Fitting a nanobody to the helices of an Hpt domain

How does a binder grip a helical surface where small hydrophobic side chains lie among charged and polar ones? It has to cover the nonpolar atoms without stranding polar groups away from water or a partner. Here the binder is a 113-residue nanobody, and the target is an Hpt domain-containing protein from Pseudomonadota.

Target sequence: MIDLARLGELREEVGSDDLVEAVELFCNEVEETLARIRSEDAGVTIEDFHFLKGSALNIGLSDVGRLCQEAEHEVRDGSLGGLAIQEIEKAFSDSRMALVTELARLNVTGR

Starting nanobody: QVQLQESGGGLVQAGGSLRLSCAASGNTLSNNMMGWYRQAPGKEREFVAAILGSGVSNYADSVKGRFTISRDNAKNTVYLQMNSLKPEDTAVYYCASPNFKYWGQGTQVTVSS

This is the structural model for those sequences.
């Protein structure tokens, strides 16, 4: 799910001309972090989930943010984060496709 | 200054296929979101498909499974492959990018029953 109110706030913060670039910047940060976690066979850290949560919420990815917060709590309680990463990757992939549509629709209506 | 030129439209029978192209000049498309939109007579312009610089794409529900957006950064061109065309797909199709705030002049697609 995309938090459209947050996306509108981001547009006001960075300007309409820069919104897509800002969204892609946060998406790249999420993707790079997930790729590093996948490639390093070591477990994911609390700091990783905290970073993923912040990046996701900045661009209104509410489902990803929620999953990251839940995973942060589970790792703090001693759980491994492997299954959470799979869920987060799927939610991010789905959310990124939804972002494409929402950004494109803003172009039709926005100035 | 960026110019966008759509091509590939025409008349096709229902069930047929067309491939639209959007060529850019004056700037590169490689990192820019691009979209296809359409406008039928008497209707508002609507979103059809879009693709991010990363390659992630999505579609309006009415065209999912039938249309495919793609890009060729070496040719500075974005494509819309339209399969299983229906009369309700009849419209002028435009390409655009939020980053450029410019629209092409459009290419007419007419799908006869």
């Amino acid at each position: 799910m995309i938090d459209l109110a947050r996306l509108g706030e981001l547009r006001e913060e960075v300007g309409s001309d820069d919104l897509v670039e800002a969204v892609e910047l946060f998406c790249n940060e999420v993707e790079e972090t997930l790729a590093r976690i996948r490639s390093e066979d070591a477990g994911v850290t609390i700091e990783d989930f905290h970073f993923l949560k912040g990046s996701a919420l900045n661009i209104g990815l509410s489902d990803v943010g929620r999953l990251c917060q839940e995973a942060e709590h589970e790792v703090r309680d001693g759980s491994l984060g492997g299954l959470a990463i799979q869920e987060i990757e799927k939610a991010f992939s789905d959310s990124r496709m939804a972002l494409v549509t929402e950004l494109a629709r803003l172009n039709v209506t926005g100035r | 200054q960026v110019q966008l030129q759509e091509s590939g439209g025409g008349l096709v029978q229902a069930g047929g296929s067309l491939r639209l192209s959007c060529a850019a000049s004056g700037n590169t498309l490689s990192n820019n979101m691009m979209g296809w939109y359409r406008q039928a007579p008497g209707k508002e312009r609507e979103f059809v498909a879009a693709i991010l610089g990363s390659g992630v794409s999505n579609y309006a529900d009415s065209v999912k499974g039938r249309f495919t957006i793609s890009r060729d950064n070496a040719k500075n061109t974005v494509y819309l492959q339209m399969n299983s065309l229906k009369p309700e797909d009849t419209a002028v199709y435009y390409c655009a990018s939020p980053n450029f705030k410019y629209w092409g002049q459009g290419t007419q697609v007419t799908v006869s029953s």

The site includes the target's nonpolar V20, M97, V100, L103, A104 and V108, along with D17, E24, R96, T101 and N107. The nanobody meets it with framework residues and its three binding loops, CDR1 to CDR3. Numbering runs sequentially along each chain and follows no antibody scheme. Every structure and binding outcome here is computed, not measured.

Each mutant is built on the baseline, the best design so far, and compared with it. All substitutions are in the nanobody.

In CDR2, L52 rests against the target's E24 and V100, while the G53 backbone hydrogen-bonds to that same glutamate. Would you expect L52→V + G53→S to loosen the nanobody's hold?

Result: No, the predicted hold is about the same, and the baseline stays. Valine keeps both of leucine's partners, though S53 only grazes the target's E24. A shorter hydrophobic side chain seems acceptable at 52, at least in this pairing.

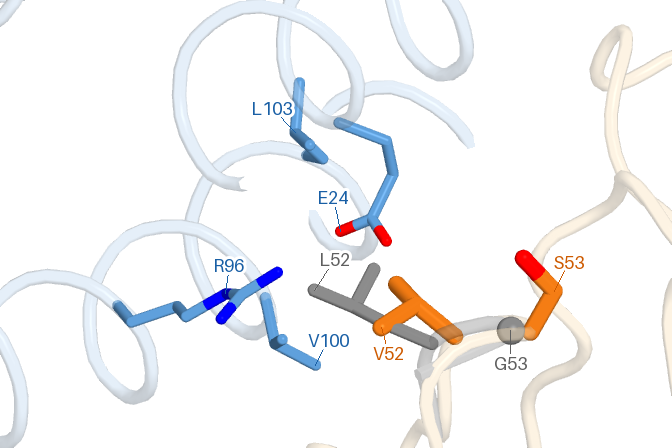
L52→V + G53→S, with old side chains in gray, new ones in orange, and the target's E24, R96, V100 and L103 in blue. Throughout, dashed lines are the polar contacts of just the one model drawn; the text counts only contacts that most of the models share.

Does L52→P, replacing the same leucine against the target's E24 and V100, reduce predicted affinity?

Result: Yes, it is predicted to fall sharply. No reliable bound arrangement emerges. Proline restricts the backbone and removes its amide hydrogen, so it may distort CDR2.

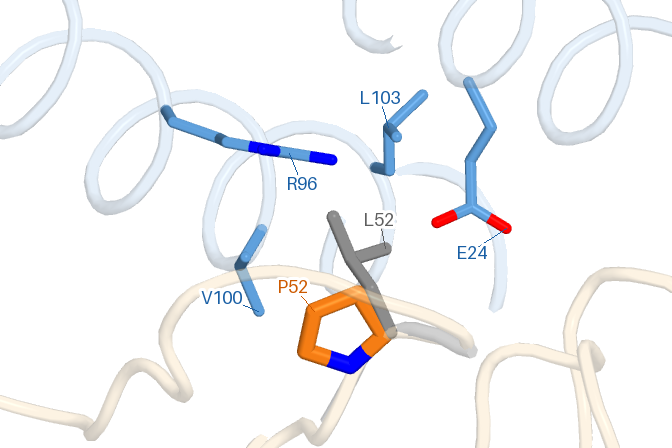
L52→P laid onto the baseline's pose, near the target's E24, R96, V100 and L103.

N58, also in CDR2, lies against the target's M97 and V100 and hydrogen-bonds to its T101 and M97 backbone. Is L52→T + N58→H expected to improve, impair or maintain binding?

Result: It is predicted to impair binding severely. The mutant cannot be placed on the target with confidence. Threonine makes a hydrophobic contact more polar, and histidine may not reproduce asparagine's hydrogen bonds. Either could be responsible.

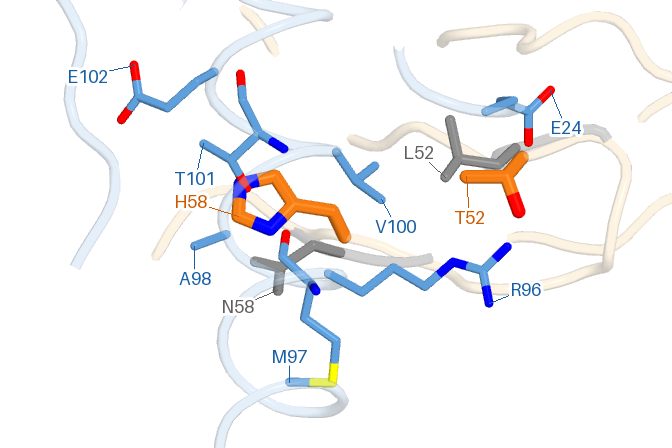
L52→T + N58→H laid onto the baseline's pose, with the target's E24, M97, V100 and T101.

In CDR3, P98 touches the target's V20 and N107, and N99 just brushes its D17. Would the P98→V + N99→D mutant be expected to bind less well than the baseline?

Result: No, it is predicted to bind better, and it becomes the baseline. V98 keeps the contact with the target's N107, D99 takes over contact with its V20, and the nanobody's framework W103 now reaches N107 too. Removing proline may let the loop settle differently, but the two substitutions are not tested apart.

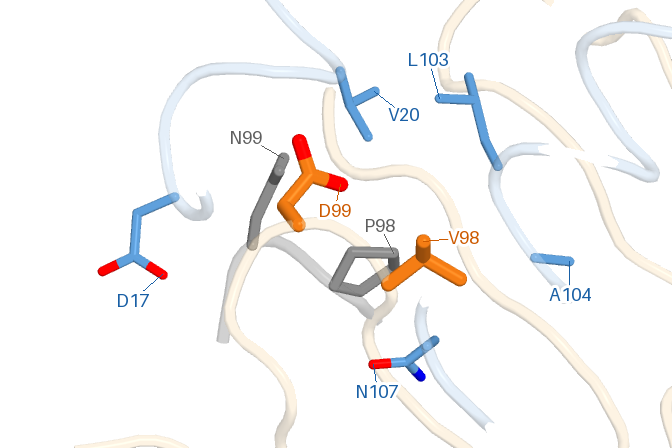
P98→V + N99→D beside the target's D17, V20, A104 and N107.

N31 in CDR1 has no stable target contact, and S97 in CDR3 only skims the target's N107. Would swapping the baseline for N31→K + S97→T improve the design?

Result: No, it is a predicted setback. Neither new residue gains a partner, and the target's N107 packs against the nanobody's Y37 instead of W103. These small shifts do not clearly explain the loss.

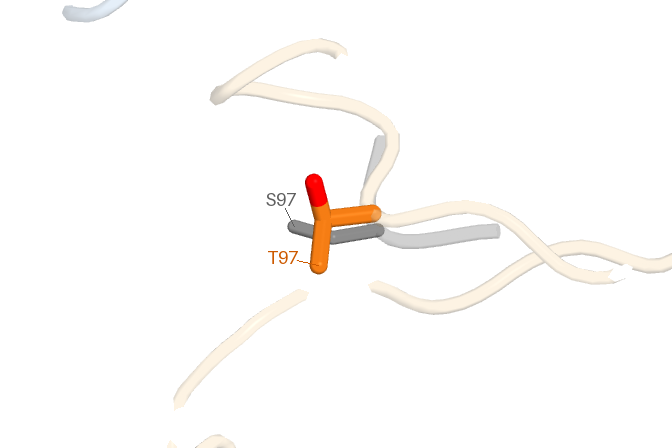
S97→T, with no target residue near enough to be drawn.

In this baseline, G53 of CDR2 makes only glancing contact with the target's E24. Would you expect G53→E to loosen the hold?

Result: Yes, the modelled hold loosens. E53 finds no lasting partner. Placing a negative charge near the target's acidic E24 is a plausible cause.

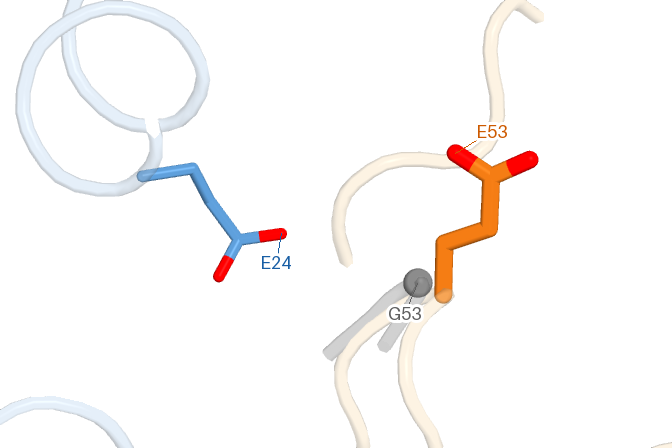
G53→E and the target's E24.

The nanobody's L52 still contacts the target's E24 and V100, and N58 still hydrogen-bonds to its M97 and T101. Does L52→W + N58→F reduce predicted affinity?

Result: Yes, the computed drop is large. No convincing complex forms. Two aromatic rings may crowd CDR2 against the helix, and the phenylalanine side chain cannot supply asparagine's hydrogen bonds.

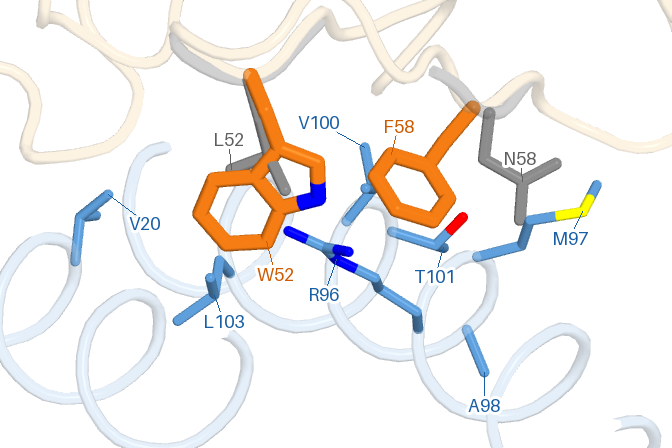
L52→W + N58→F laid onto the baseline's pose, with the target's V20, M97, V100, T101 and L103.

A50 in CDR2 lightly touches the target's V100 and A104, as S97 in CDR3 does its N107. Is A50→L + S97→T expected to improve, impair or maintain binding?

Result: It is predicted to impair binding greatly. The bound position becomes uncertain. Leucine may need more room than the alanine site offers, although S97→T also appears in an earlier setback and may share the blame.

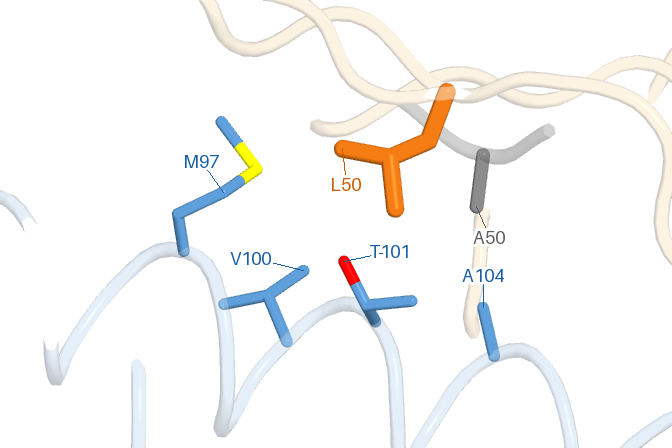
A50→L with the target's M97, V100, T101 and A104.

M33 in CDR1 nestles among the target's V20, V100, L103 and A104, while V56 in CDR2 leans on its R96. Would the M33→L + V56→S mutant be expected to bind less well than the baseline?

Result: Yes, it is predicted to bind far less well. It has no dependable binding geometry. Branched leucine may fit poorly where flexible methionine lies, and serine gives up valine's nonpolar surface. Their effects cannot be separated here.

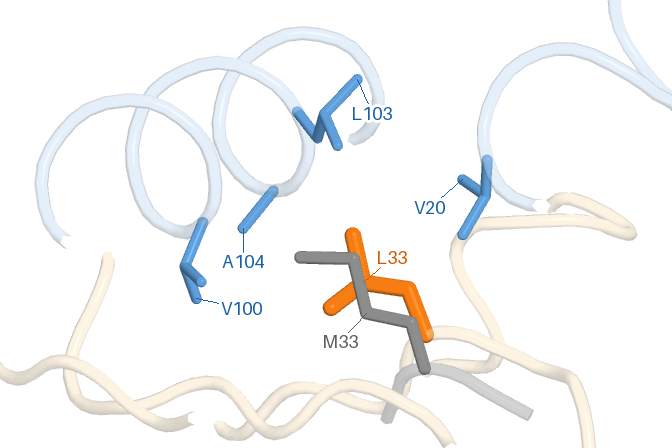
M33→L among the target's V20, V100, L103 and A104.

S54 in CDR2 sits just within reach of the target's E24 and R96. Would swapping the baseline for S54→A improve the design?

Result: No, it is a major predicted setback. Removing just a hydroxyl leaves no trustworthy model of the complex. That group may support the loop's turn or suit the charged surroundings, but its faint contacts do not explain so large an effect.

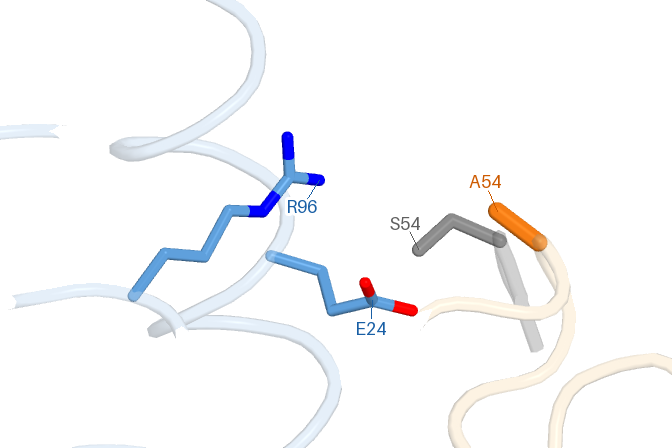
S54→A laid onto the baseline's pose, near the target's E24 and R96.

S57, further along CDR2, grazes the target's M97 and V100. Would you expect S57→K to loosen the hold?

Result: Yes, the predicted hold is much looser. The nanobody finds no well-defined position. A long, charged side chain may be awkward beside these nonpolar residues, though the contacts offer little evidence.

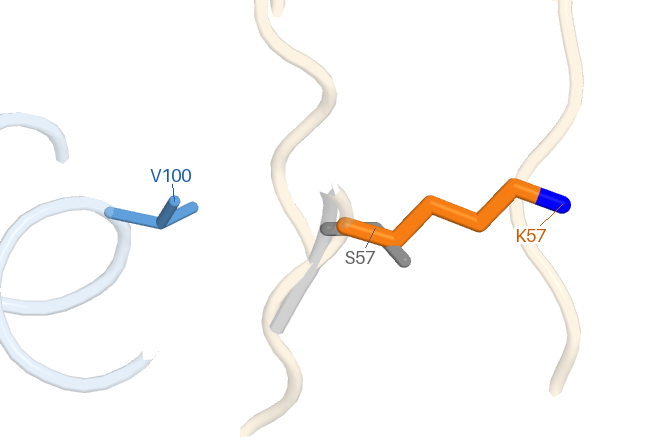
S57→K laid onto the baseline's pose, beside the target's V100.

The nanobody's S54 lightly contacts the target's E24 and R96, and S97 lightly contacts its N107. Does S54→N + S97→D reduce predicted affinity?

Result: Yes, it is computed to fall steeply. Again there is no credible bound structure. Together with S54→A, this suggests a preference for serine at 54, although the new charge at the base of CDR3 could also matter.

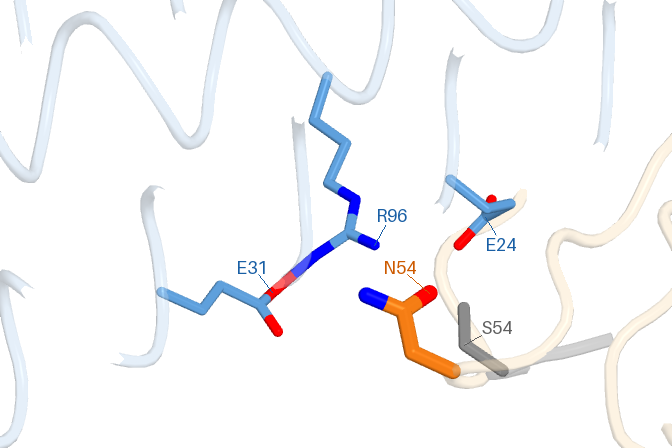
S54→N with the target's E24, E31 and R96.

In CDR3, D99 rests on the target's V20, and F100 scarcely reaches its D17. Is D99→N + F100→N expected to improve, impair or maintain binding?

Result: It is predicted to improve binding, and this mutant becomes the baseline, keeping V98 and restoring the original N99. Both positions retain their contacts, while over in CDR2, S54 gains a hydrogen bond to the target's R96. Removing a negative charge near the target's D17 and E21 may help, as may replacing a little-used aromatic ring with a polar group. Neither can be credited alone.

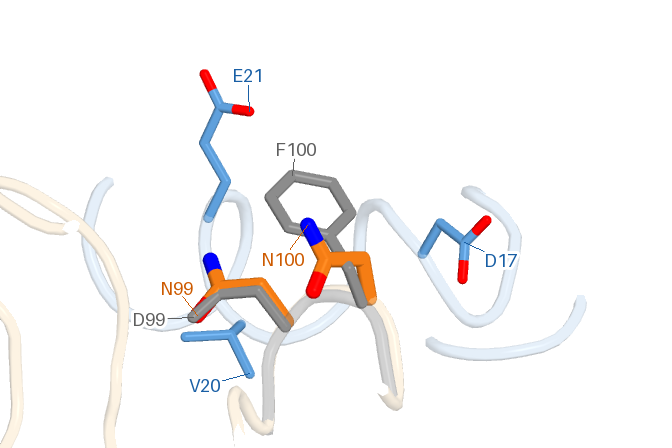
D99→N + F100→N near the target's D17, V20 and E21.

L52 in CDR2 continues to lie against the target's E24 and V100. Would the L52→M mutant be expected to bind less well than the baseline?

Result: No, it is predicted to bind better, and M52 is carried forward. Methionine keeps both partners and also reaches the target's L103. Nearby, the nanobody's G53 regains its backbone hydrogen bond to the target's E24, and V56 regains contact with its V100. A longer, unbranched side chain probably fits further into the hydrophobic patch and lets CDR2 sit closer.

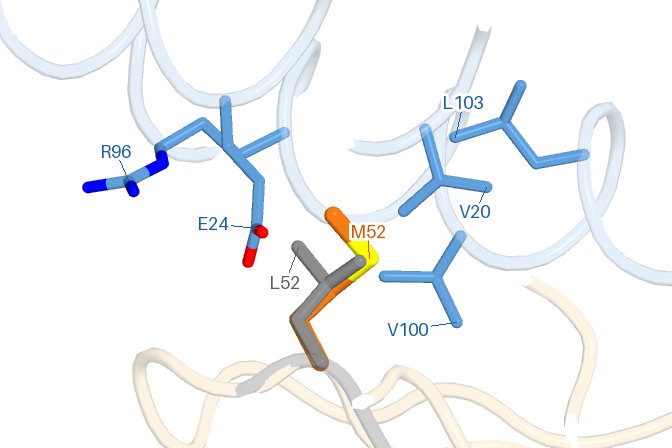
L52→M with the target's V20, E24, V100 and L103.

K101 in CDR3 forms a salt bridge with the target's D17 in the starting design, but now hydrogen-bonds to the target's S16 backbone and touches its R111. Would swapping the baseline for K101→G improve the design?

Result: No, it is predicted to be a lateral change, so K101 stays. Glycine barely reaches the target's R111. The nanobody's V98 gains packing against the target's A104 and V108 and trades its packing on N107 for a backbone hydrogen bond, while Y37 and W103 lose their contacts with that asparagine. Gains and losses appear to cancel.

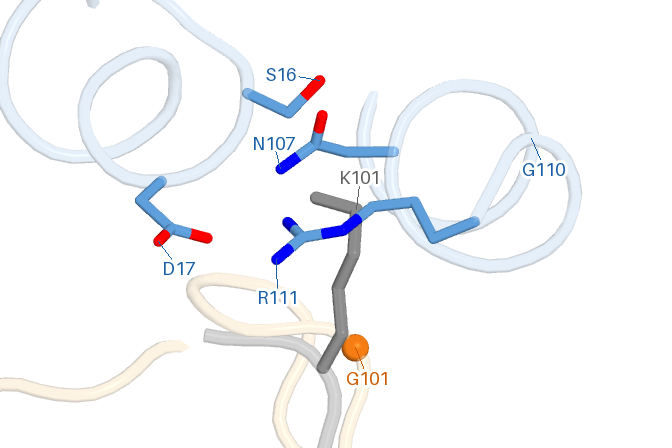
K101→G near the target's S16, D17, N107 and R111.

In CDR2, G53 hydrogen-bonds through its backbone to the target's E24, and Y59 skims its T101. Would you expect G53→Y + Y59→K to loosen the hold?

Result: Yes, it is predicted to loosen. The backbone bond survives, but K59 has no stable partner, and the nanobody's M52, V56 and V98 lose contact with the target's L103, V100 and N107, respectively. The bulky tyrosine, the new lysine or both may shift how the nanobody sits.

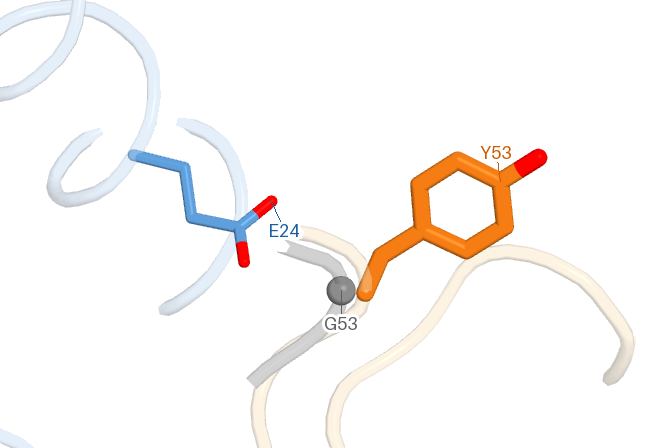
G53→Y beside the target's E24.

M33 in CDR1 remains among the target's V20, V100, L103 and A104. Does M33→Y reduce predicted affinity?

Result: Yes, the predicted reduction is large. Tyrosine still packs against the target's V20, V100 and L103, and even adds hydrogen bonds to the backbone of its V100 and A104. However, the nanobody's M52 loses the target's L103, and G53 loses its bond to the target's E24. The rigid ring may displace CDR2, at a cost the new hydrogen bonds do not repay.

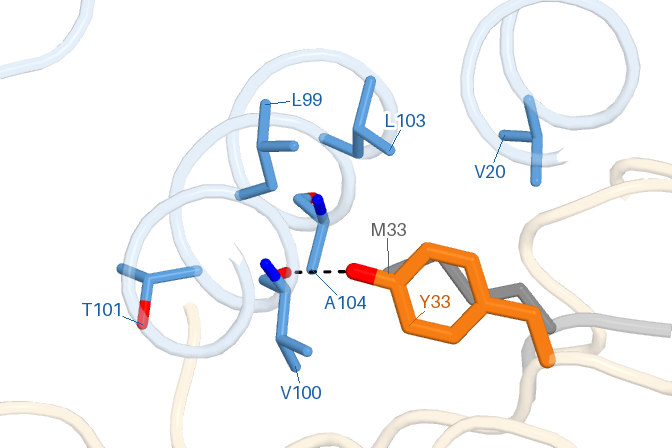
M33→Y among the target's V20, V100, L103 and A104.

The best design overall carries L52→M + P98→V + F100→N. It is predicted to bind far better than the starting nanobody, and its interface is modelled with confidence.

Final nanobody: QVQLQESGGGLVQAGGSLRLSCAASGNTLSNNMMGWYRQAPGKEREFVAAIMGSGVSNYADSVKGRFTISRDNAKNTVYLQMNSLKPEDTAVYYCASVNNKYWGQGTQVTVSS

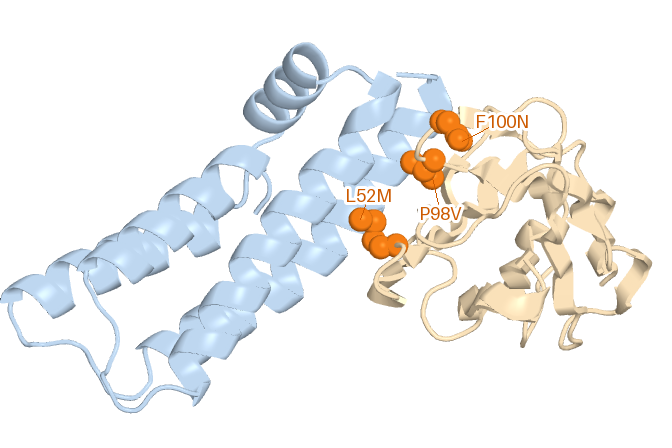
The final complex, with the target in pale blue, the nanobody in pale orange and side chains that differ from the start as orange spheres.

What does this target want from a binder? The predictions favor flexible hydrophobic side chains over the target's V20, V100, L103 and A104, with methionine the best residue tried at nanobody positions 33 and 52. Around them, the nanobody's V56 adds nonpolar contact, the G53 backbone bonds to the target's E24, and N58 bonds to its M97 and T101. Framework aromatics Y37, F47 and W103 cover the target's helix from T101 to V108, though no mutant tests them.

The predictions also favor keeping the nanobody's A50, G53, S54, S57 and S97 small, with the most direct evidence at 53, 54 and 57, and with serine in particular at 54. In CDR3 they favor valine at 98 alongside neutral, polar residues at 99 and 100, while lysine at 101 appears dispensable. They argue against tyrosine at 33, proline at 52, glutamate at 53, alanine at 54 and lysine at 57. Rings at 58 and leucine at 33 or 50 also look risky, though each is tested only alongside another substitution.